Mutating a minibinder against a DUF4130 domain-containing protein

The target is a DUF4130 domain-containing protein: MNSSVYFKYDGTFEGLMTAIFEKYGELEQIHIVCEKEQMNFLLTENFIKTDEEKAERVLRGLKKSFGVDFIRRVMYVFSTPFETKEDVIAKTVKGMFLYGKGFLFSDNETPTEFRRLSKRVGSENHSYKGLLRFRELEGGILFAEFKPENDILMFLATHFIRRLPKEKFVIADTARKKCVFYSDGQAEFMEIDSLSLKDSDSEEFFKEAWKKFYKTVAIDERRNEKLMISNMPKRYWEFLPERED

The starting binder, our first reference: MLTPRRQRRFARRFRRLVRRYRRRFGRRARTREGPIEIFELLLDDATSVSEWFQTFVLFNAEFGVFD

Backbone model:
């Protein structure tokens, strides 16, 4: 009898962590699959509801046992569009708990695929550090768009925040319709409306989106700093993060 | 993924904690091991998986450990 048992999750990282928590004892015998609109009628009986507390417990366990670099690798593998990434992650995690952290570098097929996927994501991220092209919008705002294979926007953004700390920029992943806006030490990640990117979406859309972002950032910064400084005696300044004694 | 407003609030809290830990660690904040210990402390402050992701992003932007 060769039956496969499938469990659906909502496609979120915390949903996958929840699935690992709930199904830990049977990970070798099941498949964890992303619930998409097309699958609603086929797998409704086996749905794993995302539970933040369970997800956090898994993450804390991974941090304690294997360290933060392993969590980075899990995040990398999760970013891939590889059809069975969920099972690769779950079985690698379980194998590491059962056999120790050396399992990650063993000849077993599962951790071998895990390492391959993690490396592929890291390589793509590294390549875009040098390949991403910015063009200047009105007002000195740098704009770049790309269509990465892996969901690397958040990872790539950290590089440019460090490289261009005094610049104002937008980076858009047009395949996934999401972007990051950066100015003055503040970055915001958001999903882009379908109207904004479907066709020859212009610099004009991103100029307008930027204006909304910048108004929020400029108002919050000016208001918060002015209010805190003007209303606080000097002796309260030791509670500010910038104070040193 | 946190909403933009919650991302801004988290970023402000993150910056305050980083300054506190940099001050507490002193010269160790510039060693190979110190930033990793700071990262672990910052993750202890995270109260959701979304905040874990934000901590990772902001930490690497601040320290460059995973570049």
């Amino acid at each position: 009898m060769n039956s496969s048992v499938y469990f659906k999750y909502d496609g979120t990282f915390e949903g996958l962590m929840t699935a690992i928590f709930e199904k830990y004892g049977e990970l070798e015998q099941i498949h964890i699959v992303c619930e998409k609109e097309q699958m609603n009628f086929l797998l409704t009986e086996n749905f794993i509801k995302t539970d933040e507390e369970k997800a956090e417990r898994v993450l804390r366990g991974l941090k304690k046992s294997f360290g933060v670099d392993f969590i980075r690798r899990v995040m990398y593998v999760f970013s891939t569009p590889f059809e069975t990434k969920e099972d690769v992650i779950a079985k690698t995690v379980k194998g590491m708990f059962l056999y120790g952290k050396g399992f990650l570098f063993s000849d077993n097929e599962t951790p071998t695929e895990f390492r391959r996927l993690s490396k592929r994501v890291g390589s793509e991220n590294h390549s875009y550090k040098g390949l991403l092209r910015f063009r200047e919008l009105e007002g000195g705002i740098l704009f770049a768009e790309f269509k990465p294979e892996n969901d690397i926007l958040m990872f790539l953004a950290t590089h440019f925040i460090r490289r261009l700390p005094k610049e104002k920029f937008v980076i858009a992943d047009t395949a996934r319709k999401k972007c990051v806006f950066y100015s003055d030490g503040q970055a915001e990640f958001m999903e882009i409306d379908s109207l904004s990117l479907k066709d020859s979406d212009s610099e004009e859309f991103f100029k307008e989106a930027w204006k909304k972002f910048y108004k929020t950032v400029a108002i919050d910064e000016r208001r918060n700093e002015k209010l805190m400084i003007s209303n606080m005696p000097k002796r309260y300044w030791e509670f500010l993060p910038e104070r040193e004694d | 993924m946190l909403t933009p407003r919650r991302q801004r609030r988290f970023a402000r809290r993150f910056r305050r904690l980083v300054r506190r830990y940099r001050r507490r660690f002193g010269r160790r904040a510039r060693t190979r091991e110190g930033p990793i210990e700071i990262f672990e402390l910052l993750l202890d402050d995270a109260t959701s998986v979304s905040e874990w992701f934000q901590t990772f992003v902001l930490f690497n932007a601040e320290f460059g450990v995973f570049d």

All structures and binding outcomes here are computed predictions, not laboratory measurements.

Mutant 1. The Arg8 to Lys form of the binder is predicted to grip the target less tightly. Arg8, in helix 1, forms salt bridges with target Glu188 and Asp220 and rests against Thr216. Lysine keeps only the Thr216 contact. Positive charge alone seems insufficient, perhaps because bridging these carboxylates takes arginine's longer reach and broad guanidinium group.

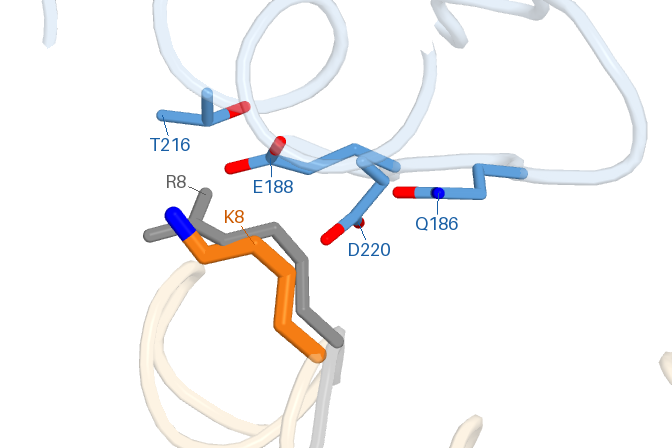
Arg8 to Lys, with the old side chain gray, the new one orange, and target Gln186, Glu188, Thr216 and Asp220 blue. Each close-up shows one of several predicted models, with close polar atoms joined by dashes; the text follows the consensus of the predictions, so the two can differ.

Mutant 2. Following the Phe53 to Ile mutation, the binder is expected to bind far less tightly. In the reference, this helix 3 ring sits against target Phe13, Met75 and Met154. The mutant cannot be placed reliably on the target, so we can only infer that smaller, branched isoleucine fits this hydrophobic patch poorly.

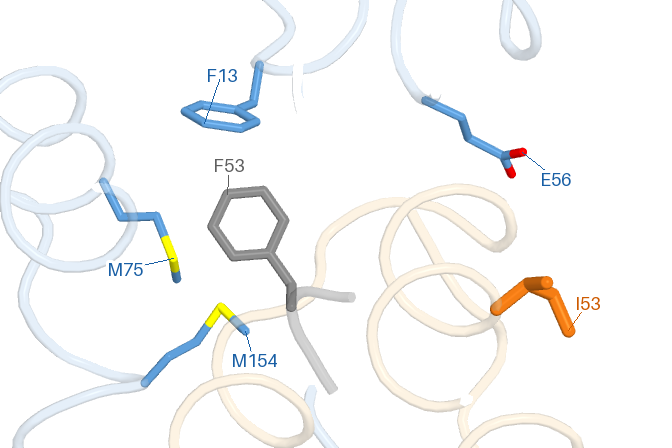
Phe53 to Ile, laid onto the reference pose, with target Phe13, Met75 and Met154.

Mutant 3. Changing Arg8 to Trp reduces predicted affinity. The indole lies against target Gln186, Val217, Glu221 and Asn224, and the binder shifts, bringing its Arg5 into a salt bridge with target Asp220. These gains apparently do not repay the loss of Arg8's own salt bridges, which a neutral ring cannot make.

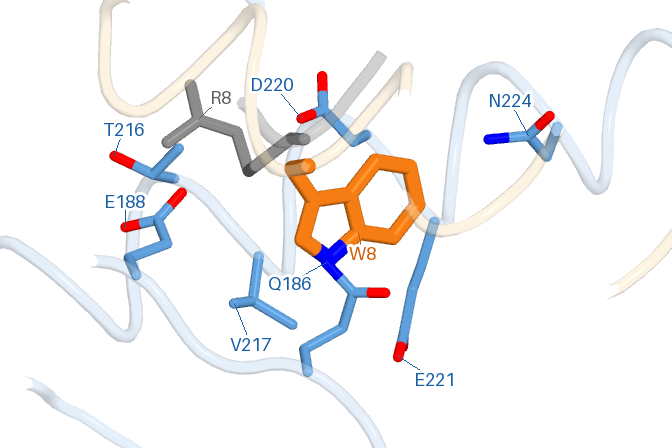
Arg8 to Trp, with target Gln186, Glu188, Val217, Asp220, Glu221 and Asn224.

Mutant 4. Pro4 to Lys appears, in the prediction, to impair binding. This helix 1 proline only grazes target Glu188 and Met190, and lysine only grazes Thr216. However, the binder moves: its Met1 leaves target Phe189 and Met190, and its Gln7 loses a hydrogen bond to the Phe189 backbone. Rigid proline may help position these neighbors.

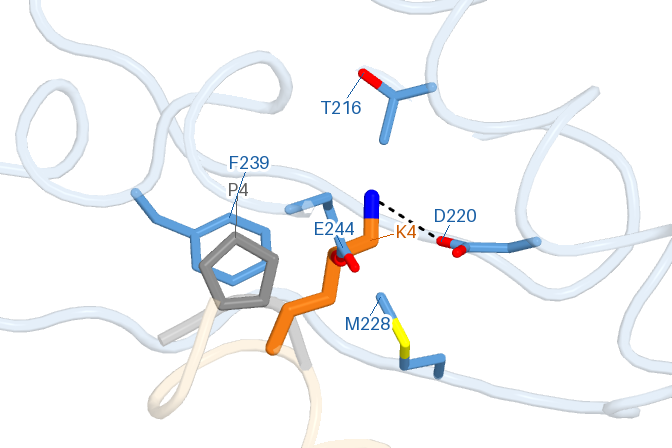
Pro4 to Lys, with the old binder laid onto the new pose, near target Thr216 and Asp220.

Mutant 5. The Val57 to Phe form is predicted to grip the target far more tightly. Valine, in helix 3, contacts target Met154, Thr158 and Phe189. Phenylalanine keeps these and also reaches Ala157, Ile161 and Ala187, suggesting that it fills a hydrophobic pocket valine leaves partly empty. Binder Asp44 and the Ala46 backbone also gain polar contacts with target Arg60. This mutant becomes the reference.

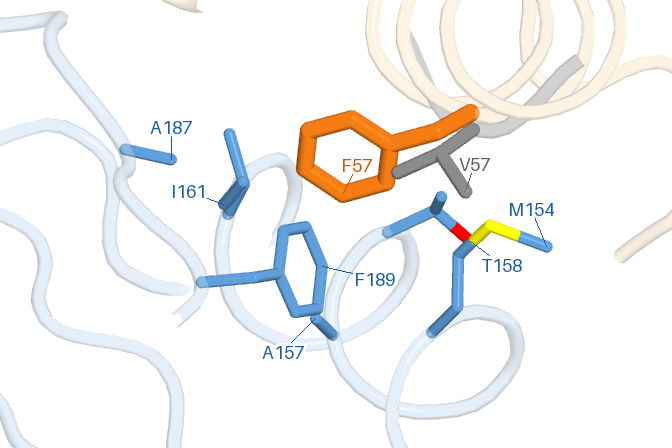
Val57 to Phe, with target Met154, Ala157, Thr158, Ile161, Ala187 and Phe189.

Mutant 6. Following Phe63 to Asp, the binder is expected to hold the target much less tightly. Phe63, in helix 3, only brushes target Arg162, and the mutant has no dependable pose, so contacts do not explain the result. Exchanging a large hydrophobic ring for a charged residue that forms helices poorly may disturb the binder's own fold.

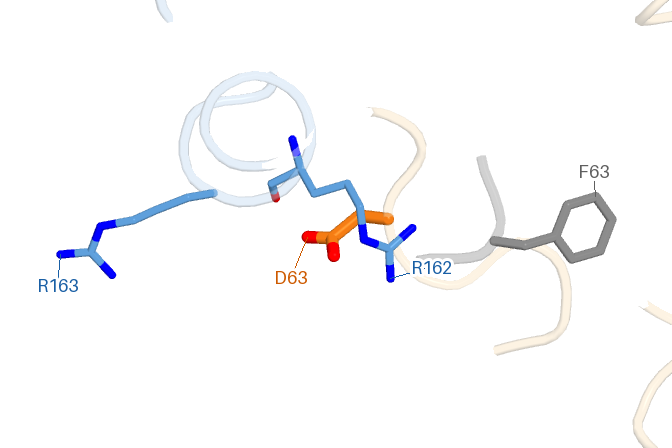
Phe63 to Asp, laid onto the reference pose, with target Arg162 and Arg163.

Mutant 7. Incorporating Ser48 to Val sharply reduces computed affinity. Ser48, in the loop before helix 3, touches target Glu52 and makes a backbone hydrogen bond with Glu56. The mutant's placement is too uncertain to read contacts from. Serine often caps the start of a helix, a job that bulkier valine, lacking a hydroxyl, would probably do poorly.

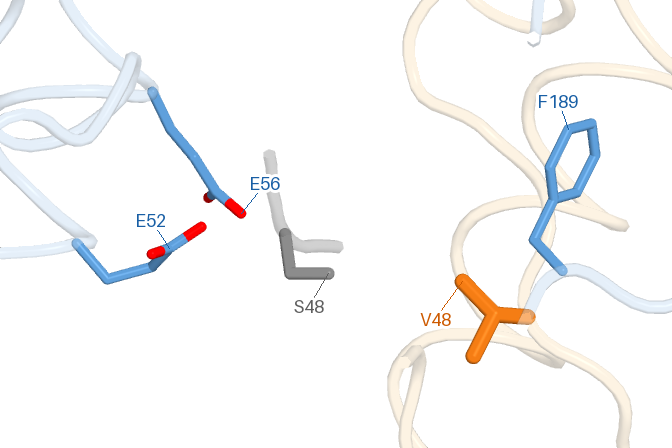
Ser48 to Val, laid onto the reference pose, with target Glu52 and Glu56.

Mutant 8. Arg8 to Asn appears to impair modelled binding severely. Asparagine hydrogen-bonds to target Asp220, but the salt bridges to Glu188 and Asp220 are gone, and binder Met1 lets go of target Phe189, Met190 and Glu191. Taken with lysine and tryptophan, this suggests that the site needs both the charge and the shape of arginine.

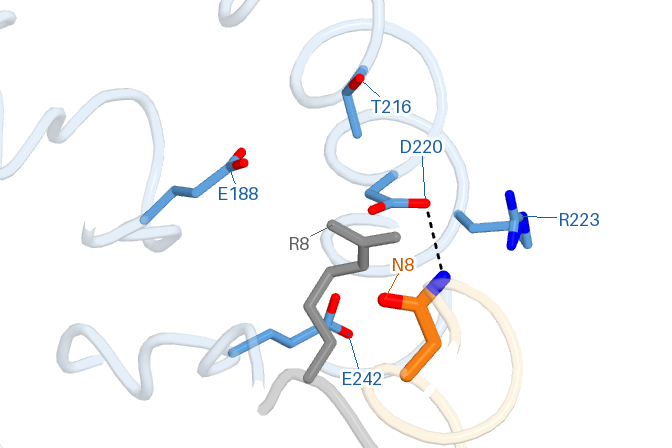
Arg8 to Asn, with target Glu188, Thr216 and Asp220.

Mutant 9. The Phe66 to Lys form has a far weaker predicted grip. Phe66, in the binder's tail, lies against target Arg72, whereas lysine makes only a backbone hydrogen bond there. The hydrogen bonds from binder Ser48 to target Glu56 and binder Asn60 to target Thr158 also disappear. An aromatic face is probably a better neighbor for arginine than another positive charge.

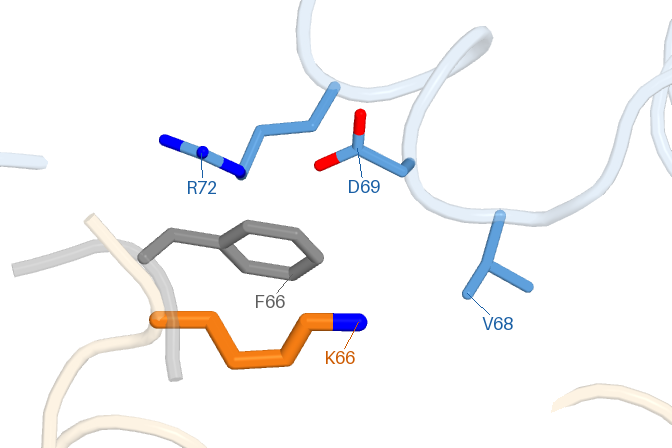
Phe66 to Lys, with target Val68, Asp69 and Arg72.

Mutant 10. Following Val18 to Leu, the binder is predicted to bind more tightly. Neither residue makes lasting contact with the target from this helix 1 position, although binder Leu43 gains a backbone hydrogen bond to target Arg60. The benefit is presumably indirect, through leucine's greater preference for helices or better packing within the binder. This mutant, carrying Leu18 and Phe57, becomes the reference.

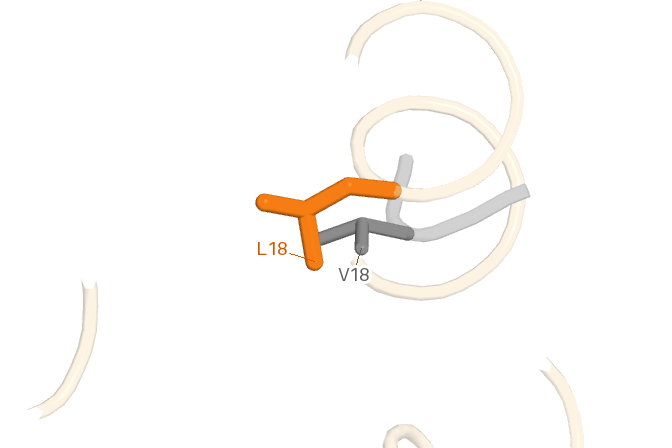
Val18 to Leu, with no target residue close enough to draw.

Mutant 11. Incorporating Gln54 to Asn greatly lowers predicted affinity. Glutamine, in helix 3, lightly touches target Met154 and Phe189, while the shorter asparagine has no consistent contact. Binder Met1 also loses target Met190 and Glu191, and binder Gln7 no longer packs against target Phe189. The small local change hardly explains the drop, but Gln54 may help seat the binder's N-terminal end.

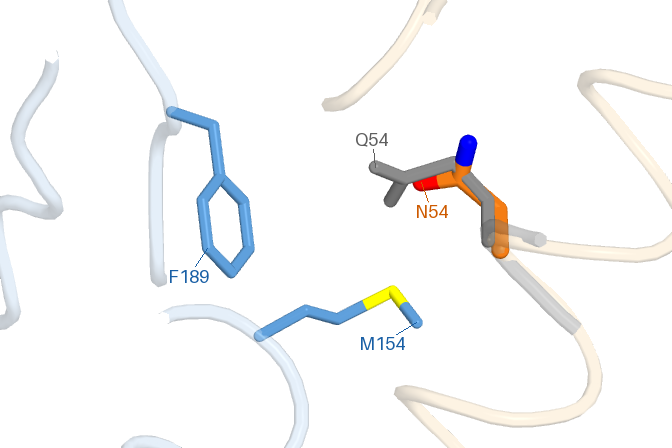
Gln54 to Asn, with target Met154 and Phe189.

Mutant 12. Phe56 to Trp appears to weaken computed binding. Phe56, in helix 3, nestles against target Ile71, Arg72 and Met75, and tryptophan loses Ile71. Backbone hydrogen bonds from binder Glu40, Leu43 and Ala61 to target Lys63, Arg60 and Arg162, respectively, also go. The larger ring may fit only by nudging the surrounding interface apart.

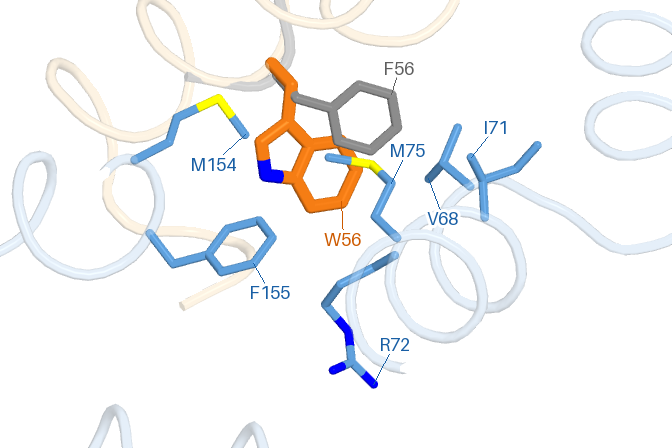
Phe56 to Trp, with target Ile71, Arg72 and Met75.

Mutant 13. The Phe57 to Tyr form is expected to grip less tightly. Tyrosine retains target Met154, Thr158, Ile161 and Phe189 but loses Ala157 and Ala187, and binder Ala61 slips off target Ile161. The pocket that favors phenylalanine over valine seems to have little room, or no polar partner, for an added hydroxyl.

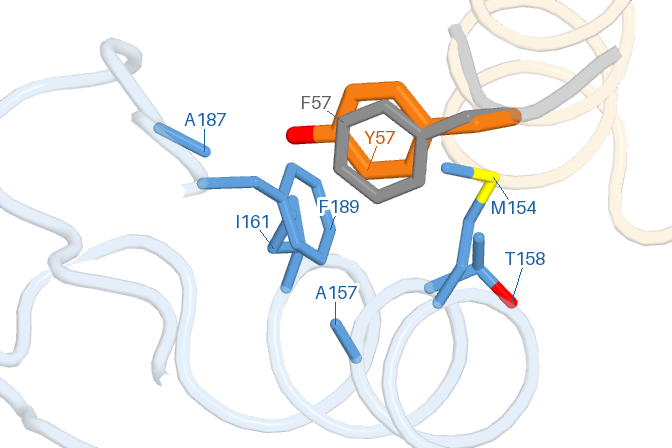
Phe57 to Tyr, with target Met154, Ala157, Thr158, Ile161, Ala187 and Phe189.

Mutant 14. Following Phe53 to Leu, the binder is modelled as binding less tightly. Leucine still meets target Phe13 and Met75 but no longer reaches Met154, and binder Leu43 and Ala61 lose their backbone hydrogen bonds to the target. As with isoleucine, being hydrophobic seems not to make up for lacking the ring's breadth.

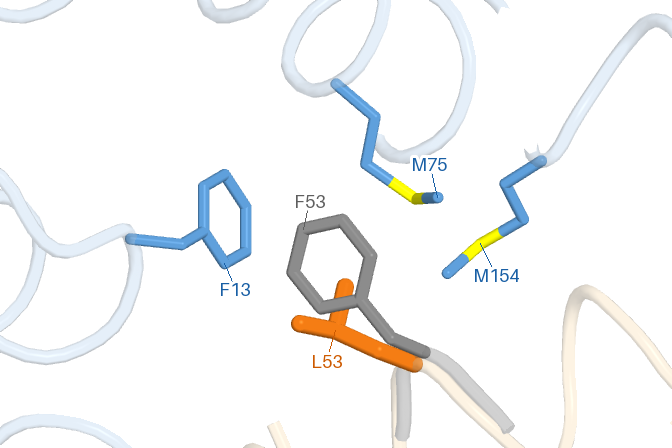
Phe53 to Leu, with target Phe13, Met75 and Met154.

Mutant 15. Incorporating Leu43 to Met cuts predicted affinity steeply. Both side chains lean on target Lys63 from helix 2, but the mutant loses the backbone hydrogen bond to target Arg60, along with that between binder Ser48 and target Glu56. Leucine's particular shape may hold this helix and the following loop in place.

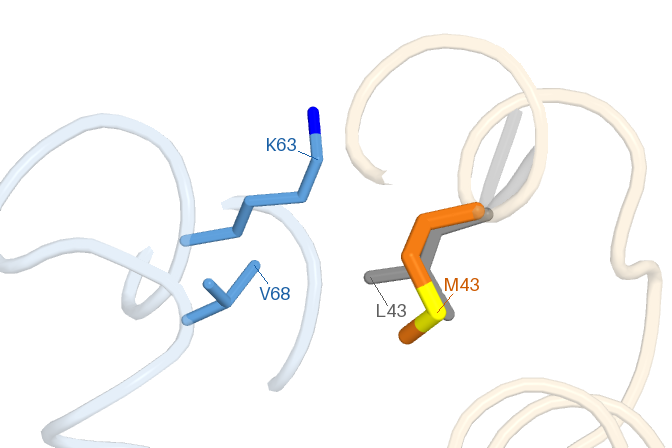
Leu43 to Met, with target Lys63 and Val68.

Mutant 16. Phe53 to Pro appears to impair predicted binding. Proline only skims target Phe13, Met75 and Met154, and binder Leu43, Ala46 and Ser48 lose backbone hydrogen bonds to the target. Poor filling of the patch is again the likely cause. The contacts do not explain why the penalty is milder than isoleucine's, though that comparison uses a reference lacking Phe57 and Leu18.

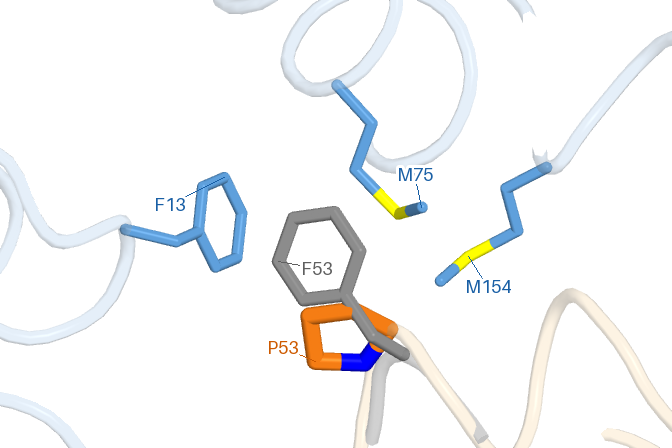
Phe53 to Pro, with target Phe13, Met75 and Met154.

Mutant 17. The Leu43 to Val form is predicted to hold the target less tightly. Valine still touches target Lys63 but, like methionine, loses the backbone bond to target Arg60 and the link from binder Ser48 to target Glu56. New contacts from binder Phe56 to target Met154 and Phe155 apparently do not compensate. Shape again seems to matter beyond hydrophobicity.

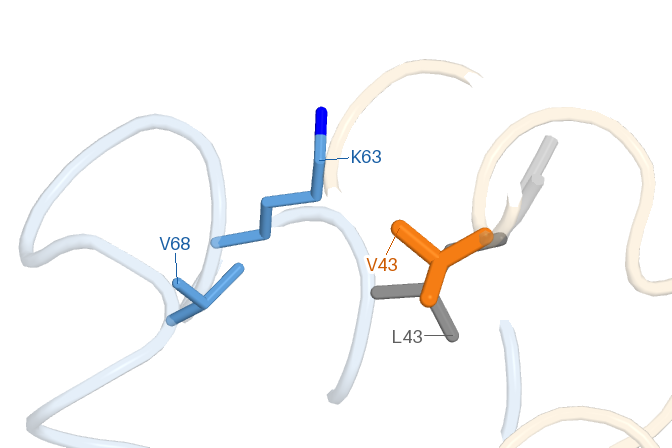
Leu43 to Val, with target Lys63 and Val68.

The best design overall is mutant 10, which combines Val57 to Phe with Val18 to Leu and is predicted to bind far more tightly than the starting binder: MLTPRRQRRFARRFRRLLRRYRRRFGRRARTREGPIEIFELLLDDATSVSEWFQTFFLFNAEFGVFD

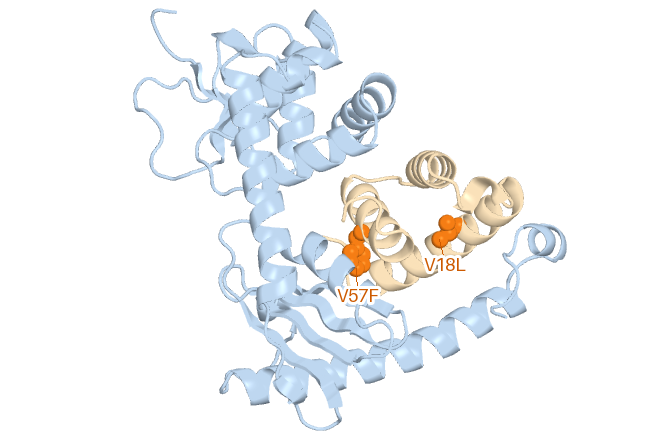
The final complex, with the target pale blue, the binder pale orange, and binder Leu18 and Phe57 as orange spheres.

Against this target, the predictions favor an aromatic face on binder helix 3. Phe57 fills the pocket around target Ala157, Ile161 and Ala187, Phe53 covers target Phe13, Met75 and Met154, and Phe56 meets target Ile71 and Arg72. Avoid smaller side chains at 53 and 57, a hydroxyl at 57 and a larger ring at 56. Binder Val49 and Trp52 extend this face, though neither is tested by mutation.

Around that core, the predictions favor binder Arg8 for target Glu188 and Asp220, a ring rather than a positive charge at binder position 66 beside target Arg72, and binder Leu43 and Ser48 to support backbone hydrogen bonds with target Arg60 and Glu56. They also favor leucine over valine at binder position 18, and keeping binder Pro4, Gln54 and Phe63, so a residue with little target contact should not be assumed free to change.